# Fitting a helical minibinder to a Streptomyces HPt domain

How do you cover a greasy patch without stranding the polar groups around it? That is the problem posed by this site on an HPt domain-containing protein from an unclassified Streptomyces. Its mostly helical surface sets phenylalanine, methionine, leucine and isoleucine among histidine, serines and charged side chains, all of which give up water when a binder covers them.

The structures and binding effects described here are predicted by computer, and none was measured at the bench.

Target sequence: MSASALLELDRQLDSEDAAAVLAAAWDIFGMATKLAHSITFDEGSDELQAMIASQQCSEGQDRLPLPETSRPVTAPPPGPGAAGLAPYVRLLEHVSDALTRLSAGEVADEASARALVEVGELASGAARALSFVRGQ

Starting minibinder, 75 residues: MSDKLINLMFKAPFAFLSGEFDEFFEEYKNVSPELAKFLDQIKEIKDRSKEAGEGGYEKAIEEILELMREAYKNQ

This is the structural model for those sequences.
Amino acid sequence: MSASALLELDRQLDSEDAAAVLAAAWDIFGMATKLAHSITFDEGSDELQAMIASQQCSEGQDRLPLPETSRPVTAPPPGPGAAGLAPYVRLLEHVSDALTRLSAGEVADEASARALVEVGELASGAARALSFVRGQ
Amino acid sequence: MSDKLINLMFKAPFAFLSGEFDEFFEEYKNVSPELAKFLDQIKEIKDRSKEAGEGGYEKAIEEILELMREAYKNQ
């Protein structure tokens, strides 16, 4: 179930429909925000890294347009250790790659392209912070 | 505790770090009594950190983290 939802979001990031990519990114940021909150105070967590990840995801979501049809996706509890976070780290890295791809494509103007690059940087930073929460 | 309330609690420390806590306080102080109490506690920490010498800011961050741990643990 959780793997299926993550796989579907990951697939949507590769869509040629820009609206679908943006909706998937929006959903991923929302899910990752809640995930980062949920693990922040777990024993052994690096609290500041988890909070940084959650804030970068929350900011990324806020900067994206609100999708018409997306529903919030609730992340299940991750597996144990750093390995349990790896799928989410990779998903955020994919968000960064997908938004960068859109910024180089058919964007309406330079300001829109720059905005997408900035959101991609938030995803990359969130991935990095999340990768340090449980050790690296 | 609701997802909205949790999200606002996690945003408050970054409003403090960015120097925007007063605006954050005014915007969200009326969302719920629980959040208002939490924000009041951060405001007290902020006021004390201004009177502290070097290291007061870092101590404030640690106090805010402890406040968050307690709030999250007791939900």
């Amino acid at each position: 179930m959780s793997a299926s939802a993550l796989l579907e979001l990951d697939r949507q990031l590769d869509s040629e429909d820009a609206a679908a990519v943006l909706a998937a990114a929006w959903d991923i940021f929302g899910m990752a925000t809640k995930l980062a909150h949920s693990i922040t105070f777990d024993e052994g967590s690096d609290e500041l890294q988890a909070m940084i990840a959650s804030q970068q995801c929350s900011e990324g979501q806020d900067r994206l347009p609100l999708p018409e049809t997306s529903r919030p996706v609730t992340a299940p509890p991750p597996g144990p250790g750093a390995a349990g976070l790896a799928p989410y780290v990779r998903l955020l890295e994919h968000v960064s790659d997908a938004l960068t791809r859109l910024s180089a494509g058919e964007v309406a103007d330079e300001a829109s392209a720059r905005a997408l690059v900035e959101v991609g940087e938030l995803a990359s930073g969130a991935a990095r912070a999340l990768s340090f929460v449980r050790g690296q | 505790m609701s997802d909205k309330l949790i999200n606002l609690m996690f945003k408050a420390p970054f409003a403090f770090l960015s120097g925007e806590f007063d605006e954050f306080f005014e915007e969200y102080k009326n969302v719920s009594p629980e959040l208002a109490k939490f924000l009041d506690q951060i405001k007290e920490i902020k006021d004390r950190s201004k009177e502290a010498g070097e290291g007061g800011y870092e101590k404030a961050i640690e106090e805010i983290l402890e406040l968050m741990r307690e709030a999250y643990k007791n939900q």

The binder meets the target with helices 1 and 4. Each candidate is made from, and compared with, the parent sequence, meaning the best design up to that point. Substitutions are always in the binder.

## 1. Arg69→Leu

Arg69→Leu underperforms in silico. On helix 4, arginine both leans against the target's Phe41 and forms a salt bridge with its Glu47. Leucine keeps only the ring contact, so the missing charge pair is the likely cost.

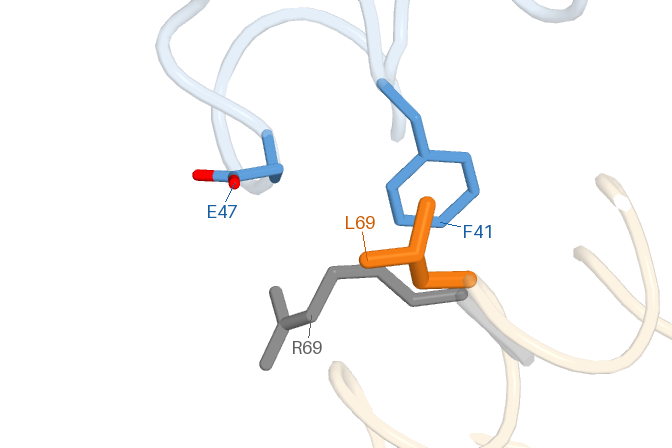
Arg69→Leu beside target Phe41 and Glu47, with the old side chain gray, the new one orange and target residues blue. Throughout, dashed lines are the polar contacts of just the one model drawn; the text goes by what most predictions agree on, which may be fewer bonds.

## 2. Lys11→Leu

Lys11→Leu makes no real difference in silico, and lysine stays. This helix 1 position trades a hydrogen bond to target Ser58 for packing against target Gln55. The binder's Asn7 picks up a bond to Ser58, which may compensate.

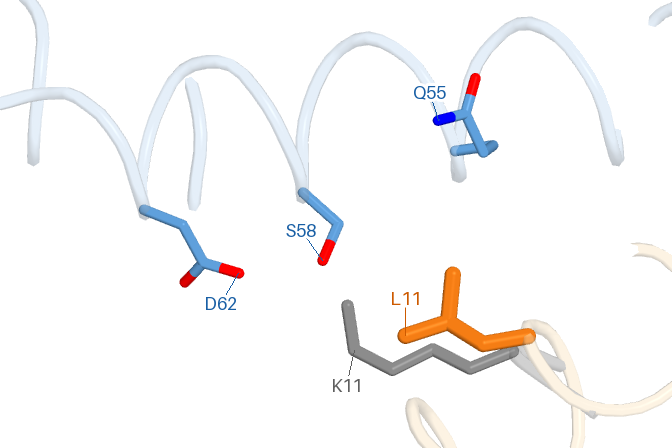
Lys11→Leu near target Gln55, Ser58 and Asp62.

## 3. Asn7→Gln + Phe10→Trp + Lys11→Leu

Asn7→Gln + Phe10→Trp + Lys11→Leu underperforms badly in silico, with no reliable binding pose. In the parent sequence, these helix 1 residues reach the target's His37, Thr40, Met51 and Ser58. Since Leu11 was tolerated alone, suspicion falls on the larger side chains at 7 and 10.

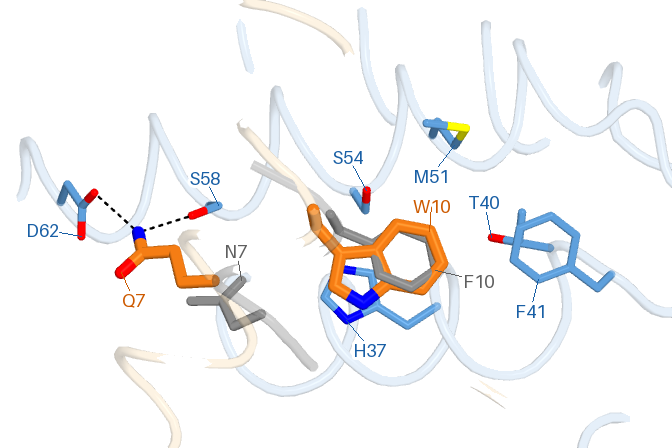
Phe10→Trp and Asn7→Gln near target His37, Thr40, Phe41, Met51 and Ser58.

## 4. Asn7→Asp

With Asn7→Asp, the design outperforms its parent in silico and becomes the new parent sequence. Aspartate still rests against target His37 and adds a hydrogen bond to target Ser58. Asn7 reached that serine in candidate 2 without a net gain, so the charge may matter too: a carboxylate is a stronger acceptor than an amide.

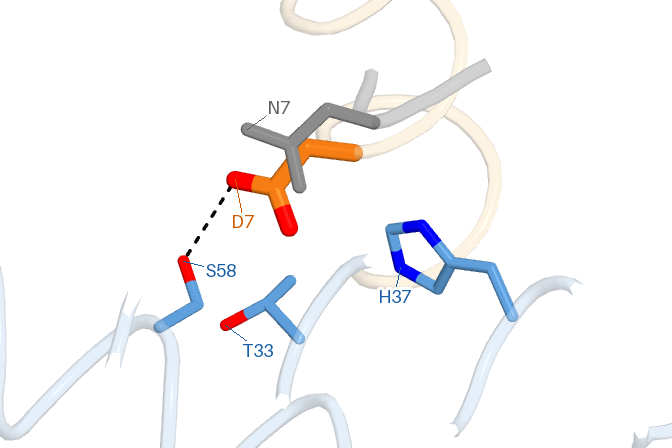
Asn7→Asp beside target Thr33, His37 and Ser58.

## 5. Asp3→Glu + Phe10→Met + Leu65→Glu

Asp3→Glu + Phe10→Met + Leu65→Glu underperforms by a wide margin in silico, and its placement is uncertain. Asp3 had paired with target Lys34, while Phe10 and Leu65 both covered target Met51. Removing a ring and putting a charge beside that methionine could each hurt, but their effects are not separated here.

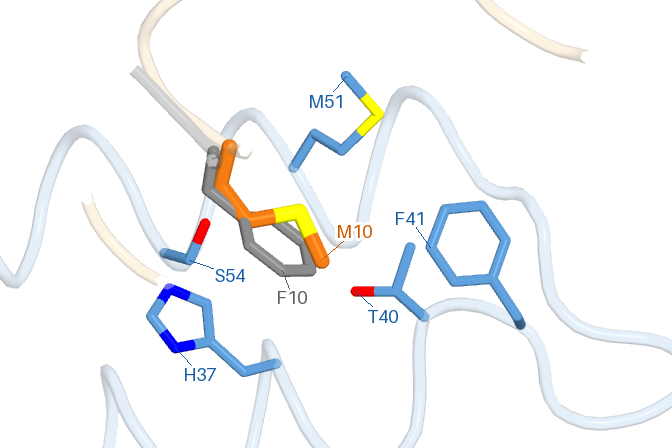
Phe10→Met among target His37, Thr40, Phe41 and Met51.

## 6. Met68→Leu

In silico, Met68→Leu outperforms the parent sequence by a large margin and is carried forward. Both side chains pack against the target's Phe41 and Met51 from helix 4, while the binder's Tyr72 now leaves Phe41. These contacts do not explain so large a gain. Perhaps the branched, less flexible leucine fits the same space more snugly.

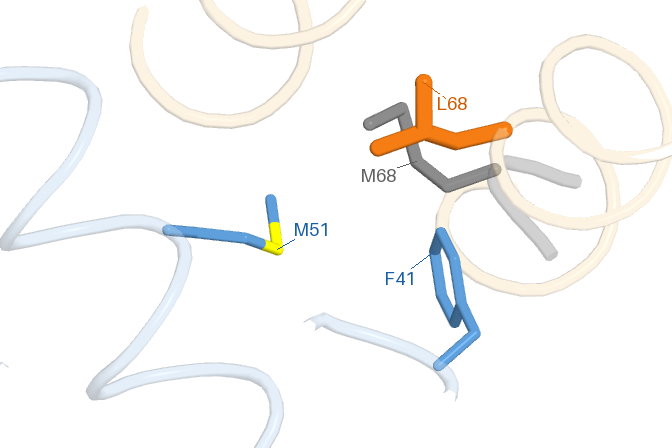
Met68→Leu against target Phe41 and Met51.

## 7. Glu34→Asp

Glu34→Asp leaves the in silico result essentially unchanged and is not kept. This binder residue lies on helix 3, where neither acid makes lasting contact with the target.

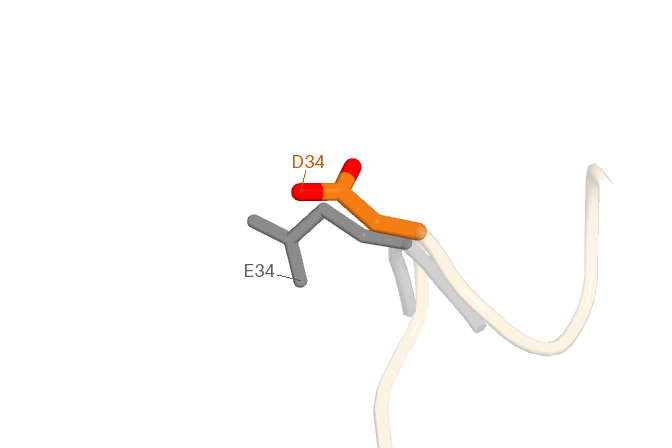
Glu34→Asp, with no target residue near enough to show.

## 8. Asp3→Gln + Phe14→Tyr + Tyr72→Asn

Asp3→Gln + Phe14→Tyr + Tyr72→Asn strongly underperforms in silico. Gln3 still touches target Lys34 but loses the salt bridge. Tyr14 keeps target Gln55 while giving up Met51 and Ile52, perhaps because its hydroxyl suits that greasy surface poorly. Asn72 contacts target Phe41 in place of His37 and Ser38. Any of these could contribute, and new packing between binder Leu65 and target Leu48 does not offset them.

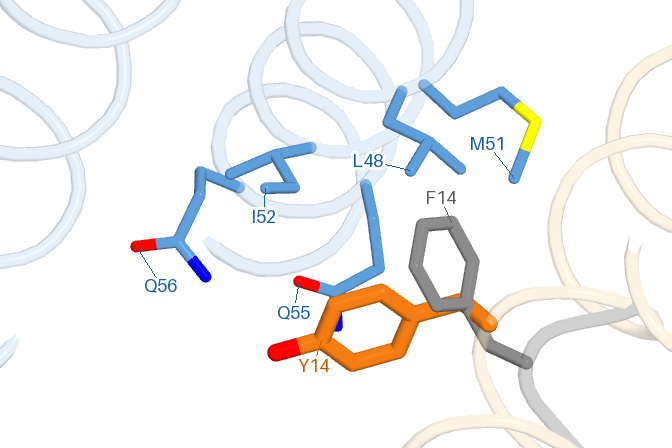
Phe14→Tyr near target Leu48, Met51, Ile52 and Gln55.

## 9. Lys11→Arg

Lys11→Arg comes out level with the parent sequence in silico, so lysine remains. In this parent, Lys11 bonds to target Ser58 and also forms a salt bridge with target Asp62. Arginine keeps the bridge and drops the serine bond, while binder Tyr72 regains target Phe41. Either base seems adequate.

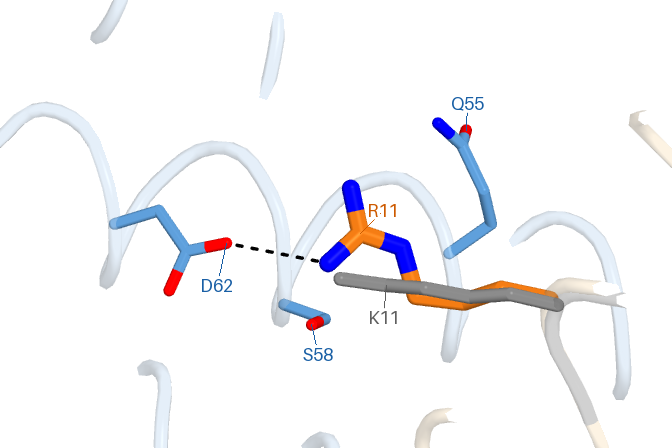
Lys11→Arg near target Gln55, Ser58 and Asp62.

## 10. Ile6→His + Asp7→Gln + Phe10→His

Ile6→His + Asp7→Gln + Phe10→His heavily underperforms in silico, yielding no trustworthy complex. All three original residues surround target His37, and Asp7 hydrogen-bonds to it in this parent. Swapping nonpolar side chains for polar rings while removing the carboxylate plausibly undoes that arrangement.

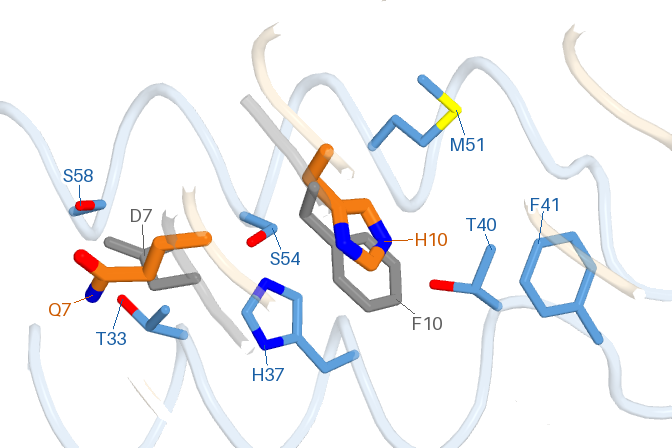
Phe10→His and Asp7→Gln near target His37, Thr40, Phe41, Met51 and Ser58.

## 11. Phe14→Glu

On its own, Phe14→Glu sharply underperforms in silico. The helix 1 ring had covered the target's Met51, Ile52 and Gln55. Glutamate keeps Gln55 but turns to hydrogen bonds with target His37 and Ser54, and the binder shifts. Asp7 takes over target Lys34 from Asp3, Ile6 leaves His37, and Leu17 reaches Met51. The new polar bonds apparently cannot replace the ring's nonpolar packing.

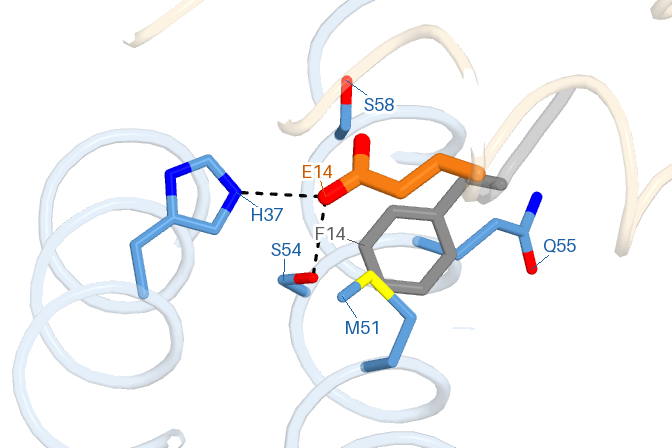
Phe14→Glu near target His37, Met51, Ser54 and Gln55, with the old binder laid onto the new pose.

## 12. Asp7→Phe + Lys11→Arg + Leu68→Val

Asp7→Phe + Lys11→Arg + Leu68→Val severely underperforms in silico, and no dependable pose emerges. Arg11 was harmless alone, which points to the other substitutions. Phenylalanine cannot make Asp7's hydrogen bonds to target His37 and Ser58, and valine may be too short to reach target Phe41 and Met51.

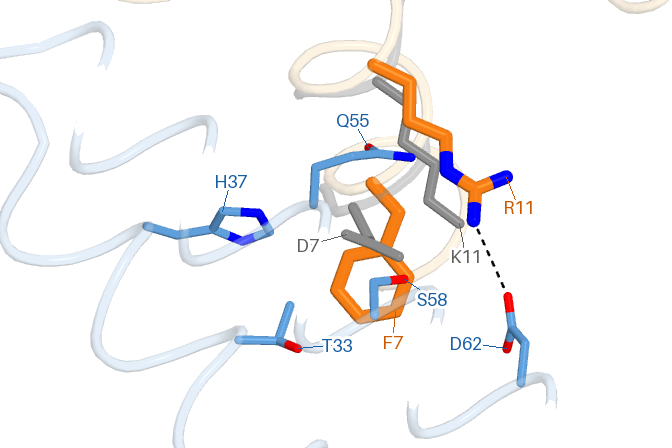
Asp7→Phe and Lys11→Arg near target His37, Gln55, Ser58 and Asp62.

## 13. Leu17→Ile + Leu65→Met + Gln75→Arg

Leu17→Ile + Leu65→Met + Gln75→Arg outperforms in silico, and all three substitutions enter the parent sequence. On helix 4, Leu65 touched only target Met51, whereas the longer methionine also reaches target Phe41. Positions 17 and 75 make no sustained target contact before or after. Met65 is thus a plausible source of the gain, though it is never tested alone.

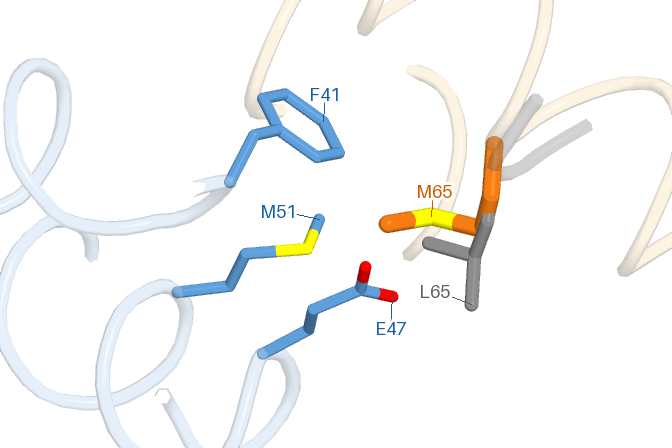
Leu65→Met beside target Phe41, Glu47 and Met51.

## 14. Asp7→Ala

Asp7→Ala underperforms the updated parent in silico. Alanine only grazes target His37 and cannot hydrogen-bond to it or to target Ser58. The binder's Lys11 loses its bond to Ser58 as well, suggesting that the aspartate helps organize this polar corner.

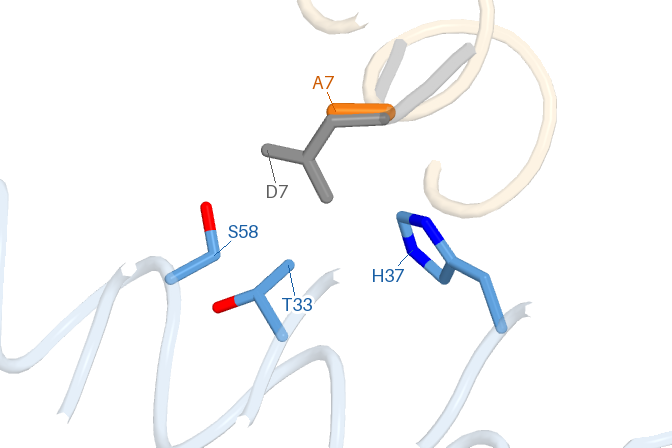
Asp7→Ala near target Thr33, His37 and Ser58.

## 15. Phe10→Met

Phe10→Met, now by itself, underperforms greatly in silico. Phenylalanine spans the target's His37, Thr40, Phe41 and Met51, but methionine retains only His37. Binder Met65 also loses Phe41, and Tyr72 moves from target Ser38 to Phe41 and the His37 backbone. Hydrophobicity alone seems insufficient here, and the ring's shape probably matters.

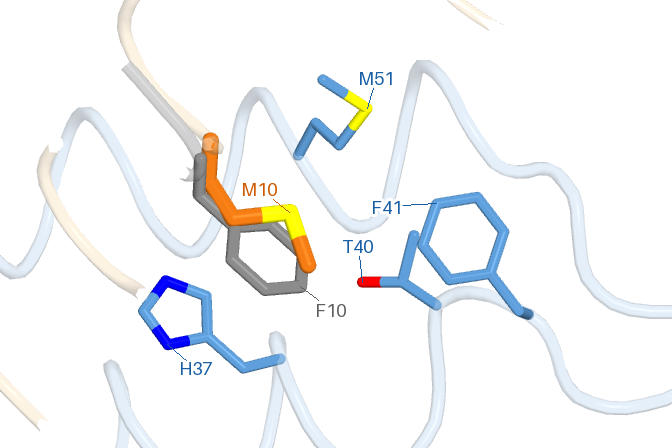
Phe10→Met among target His37, Thr40, Phe41 and Met51.

## 16. Lys11→Arg + Glu27→Leu + Glu62→Lys

Lys11→Arg + Glu27→Leu + Glu62→Lys roughly ties with the parent sequence in silico and is set aside. Arg11 keeps target Ser58 and Asp62 and adds a salt bridge to target Glu59, while binder positions 27 and 62 stay off the interface. Losses elsewhere may cancel any benefit: Asp7 drops its bond to target His37, and Phe10 and Leu68 leave target Met51.

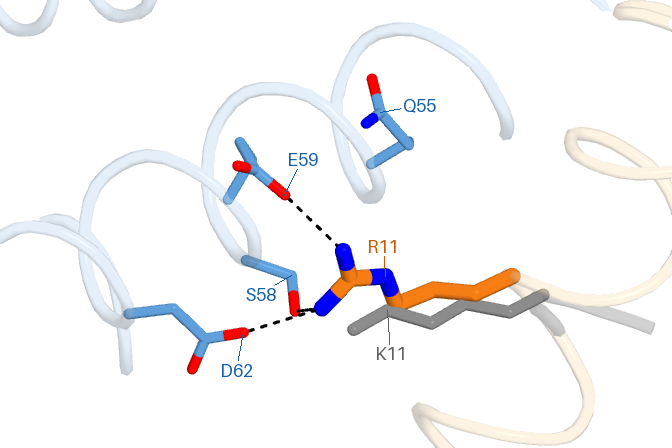
Lys11→Arg near target Gln55, Ser58, Glu59 and Asp62.

## 17. Glu51→Lys

Glu51→Lys has no appreciable effect in silico, and glutamate stays. Neither side chain at this spot on the binder's helix 3 steadily engages the target, which probably explains why reversing the charge matters so little.

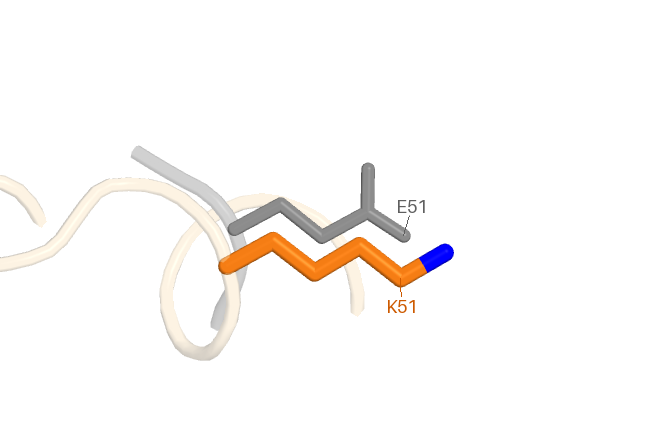
Glu51→Lys, with no target residue within drawing range.

## 18. Ile6→Val + Lys11→Leu + Tyr72→Phe

Ile6→Val + Lys11→Leu + Tyr72→Phe underperforms markedly in silico. Val6 still meets target His37, but Leu11 loses target Asp62 and only brushes Gln55 and Ser58. Phe72 shifts from target His37 and Ser38 to Phe41, and binder Asp7 loses its hydrogen bonds. Leu11 was neutral before Asp7 arrived, so either its context now matters or the other substitutions do the damage.

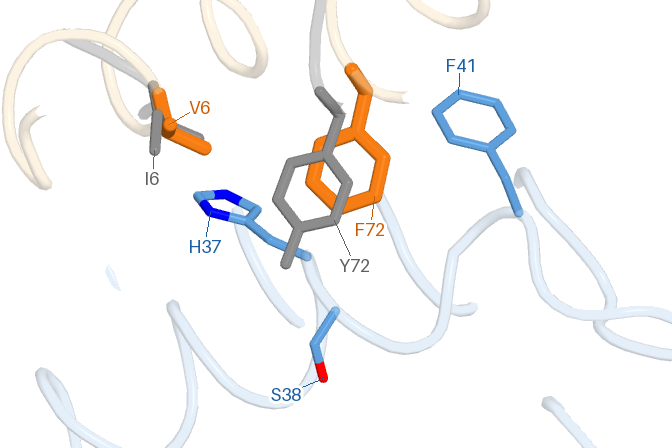
Tyr72→Phe and Ile6→Val near target His37, Ser38 and Phe41.

## 19. Phe10→Lys + Phe14→Arg + Arg69→Lys

Phe10→Lys + Phe14→Arg + Arg69→Lys underperforms drastically in silico, with no convincing docked arrangement. Lys69 could in principle still pair with target Glu47. The likelier trouble is that charges replace both rings covering target Met51 and its neighbors, each of which proved sensitive on its own.

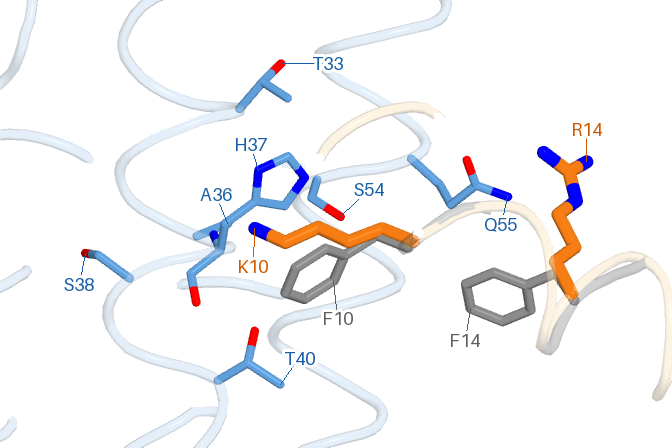
Phe10→Lys and Phe14→Arg near target His37, Thr40, Ser54 and Gln55, with the variant laid onto the earlier design's pose.

## The resulting design

The best design overall is candidate 13, which carries Asn7→Asp + Leu17→Ile + Leu65→Met + Met68→Leu + Gln75→Arg. It far outperforms the starting design in silico, and its interface is predicted with confidence.

Final sequence: MSDKLIDLMFKAPFAFISGEFDEFFEEYKNVSPELAKFLDQIKEIKDRSKEAGEGGYEKAIEEIMELLREAYKNR

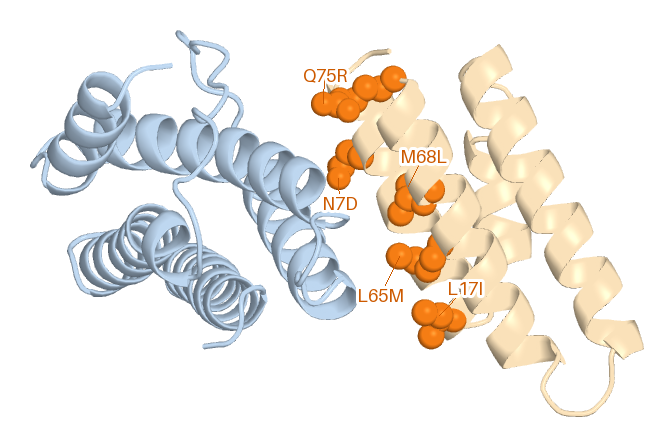
The final complex, with the target pale blue, the binder pale orange and side chains that differ from the start as orange spheres.

## What this target wants from a binder

The predictions favor a nonpolar core centered on the target's Phe41 and Met51. From helix 1, that means phenylalanine at binder positions 10 and 14, with Phe14 extending to target Leu48 and Ile52 and Pro13 resting on Met51. From helix 4, leucine is strongly preferred to methionine at 68, and methionine at 65 belongs to the best combination.

Around that core, the models favor a short acid at binder position 7 for target His37 and Ser58, and arginine at 69 for target Phe41 and Glu47. Lysine and arginine serve about equally at 11, facing target Asp62. Binder Asp3 pairs with target Lys34, and Ile6 and Tyr72 flank target His37, though these three are only ever changed in combinations.

The predictions argue against replacing either phenylalanine, putting charge into the core, or stripping the polar groups from positions 7 and 69. The substitutions tried on helix 3, away from the target, offer no predicted gain.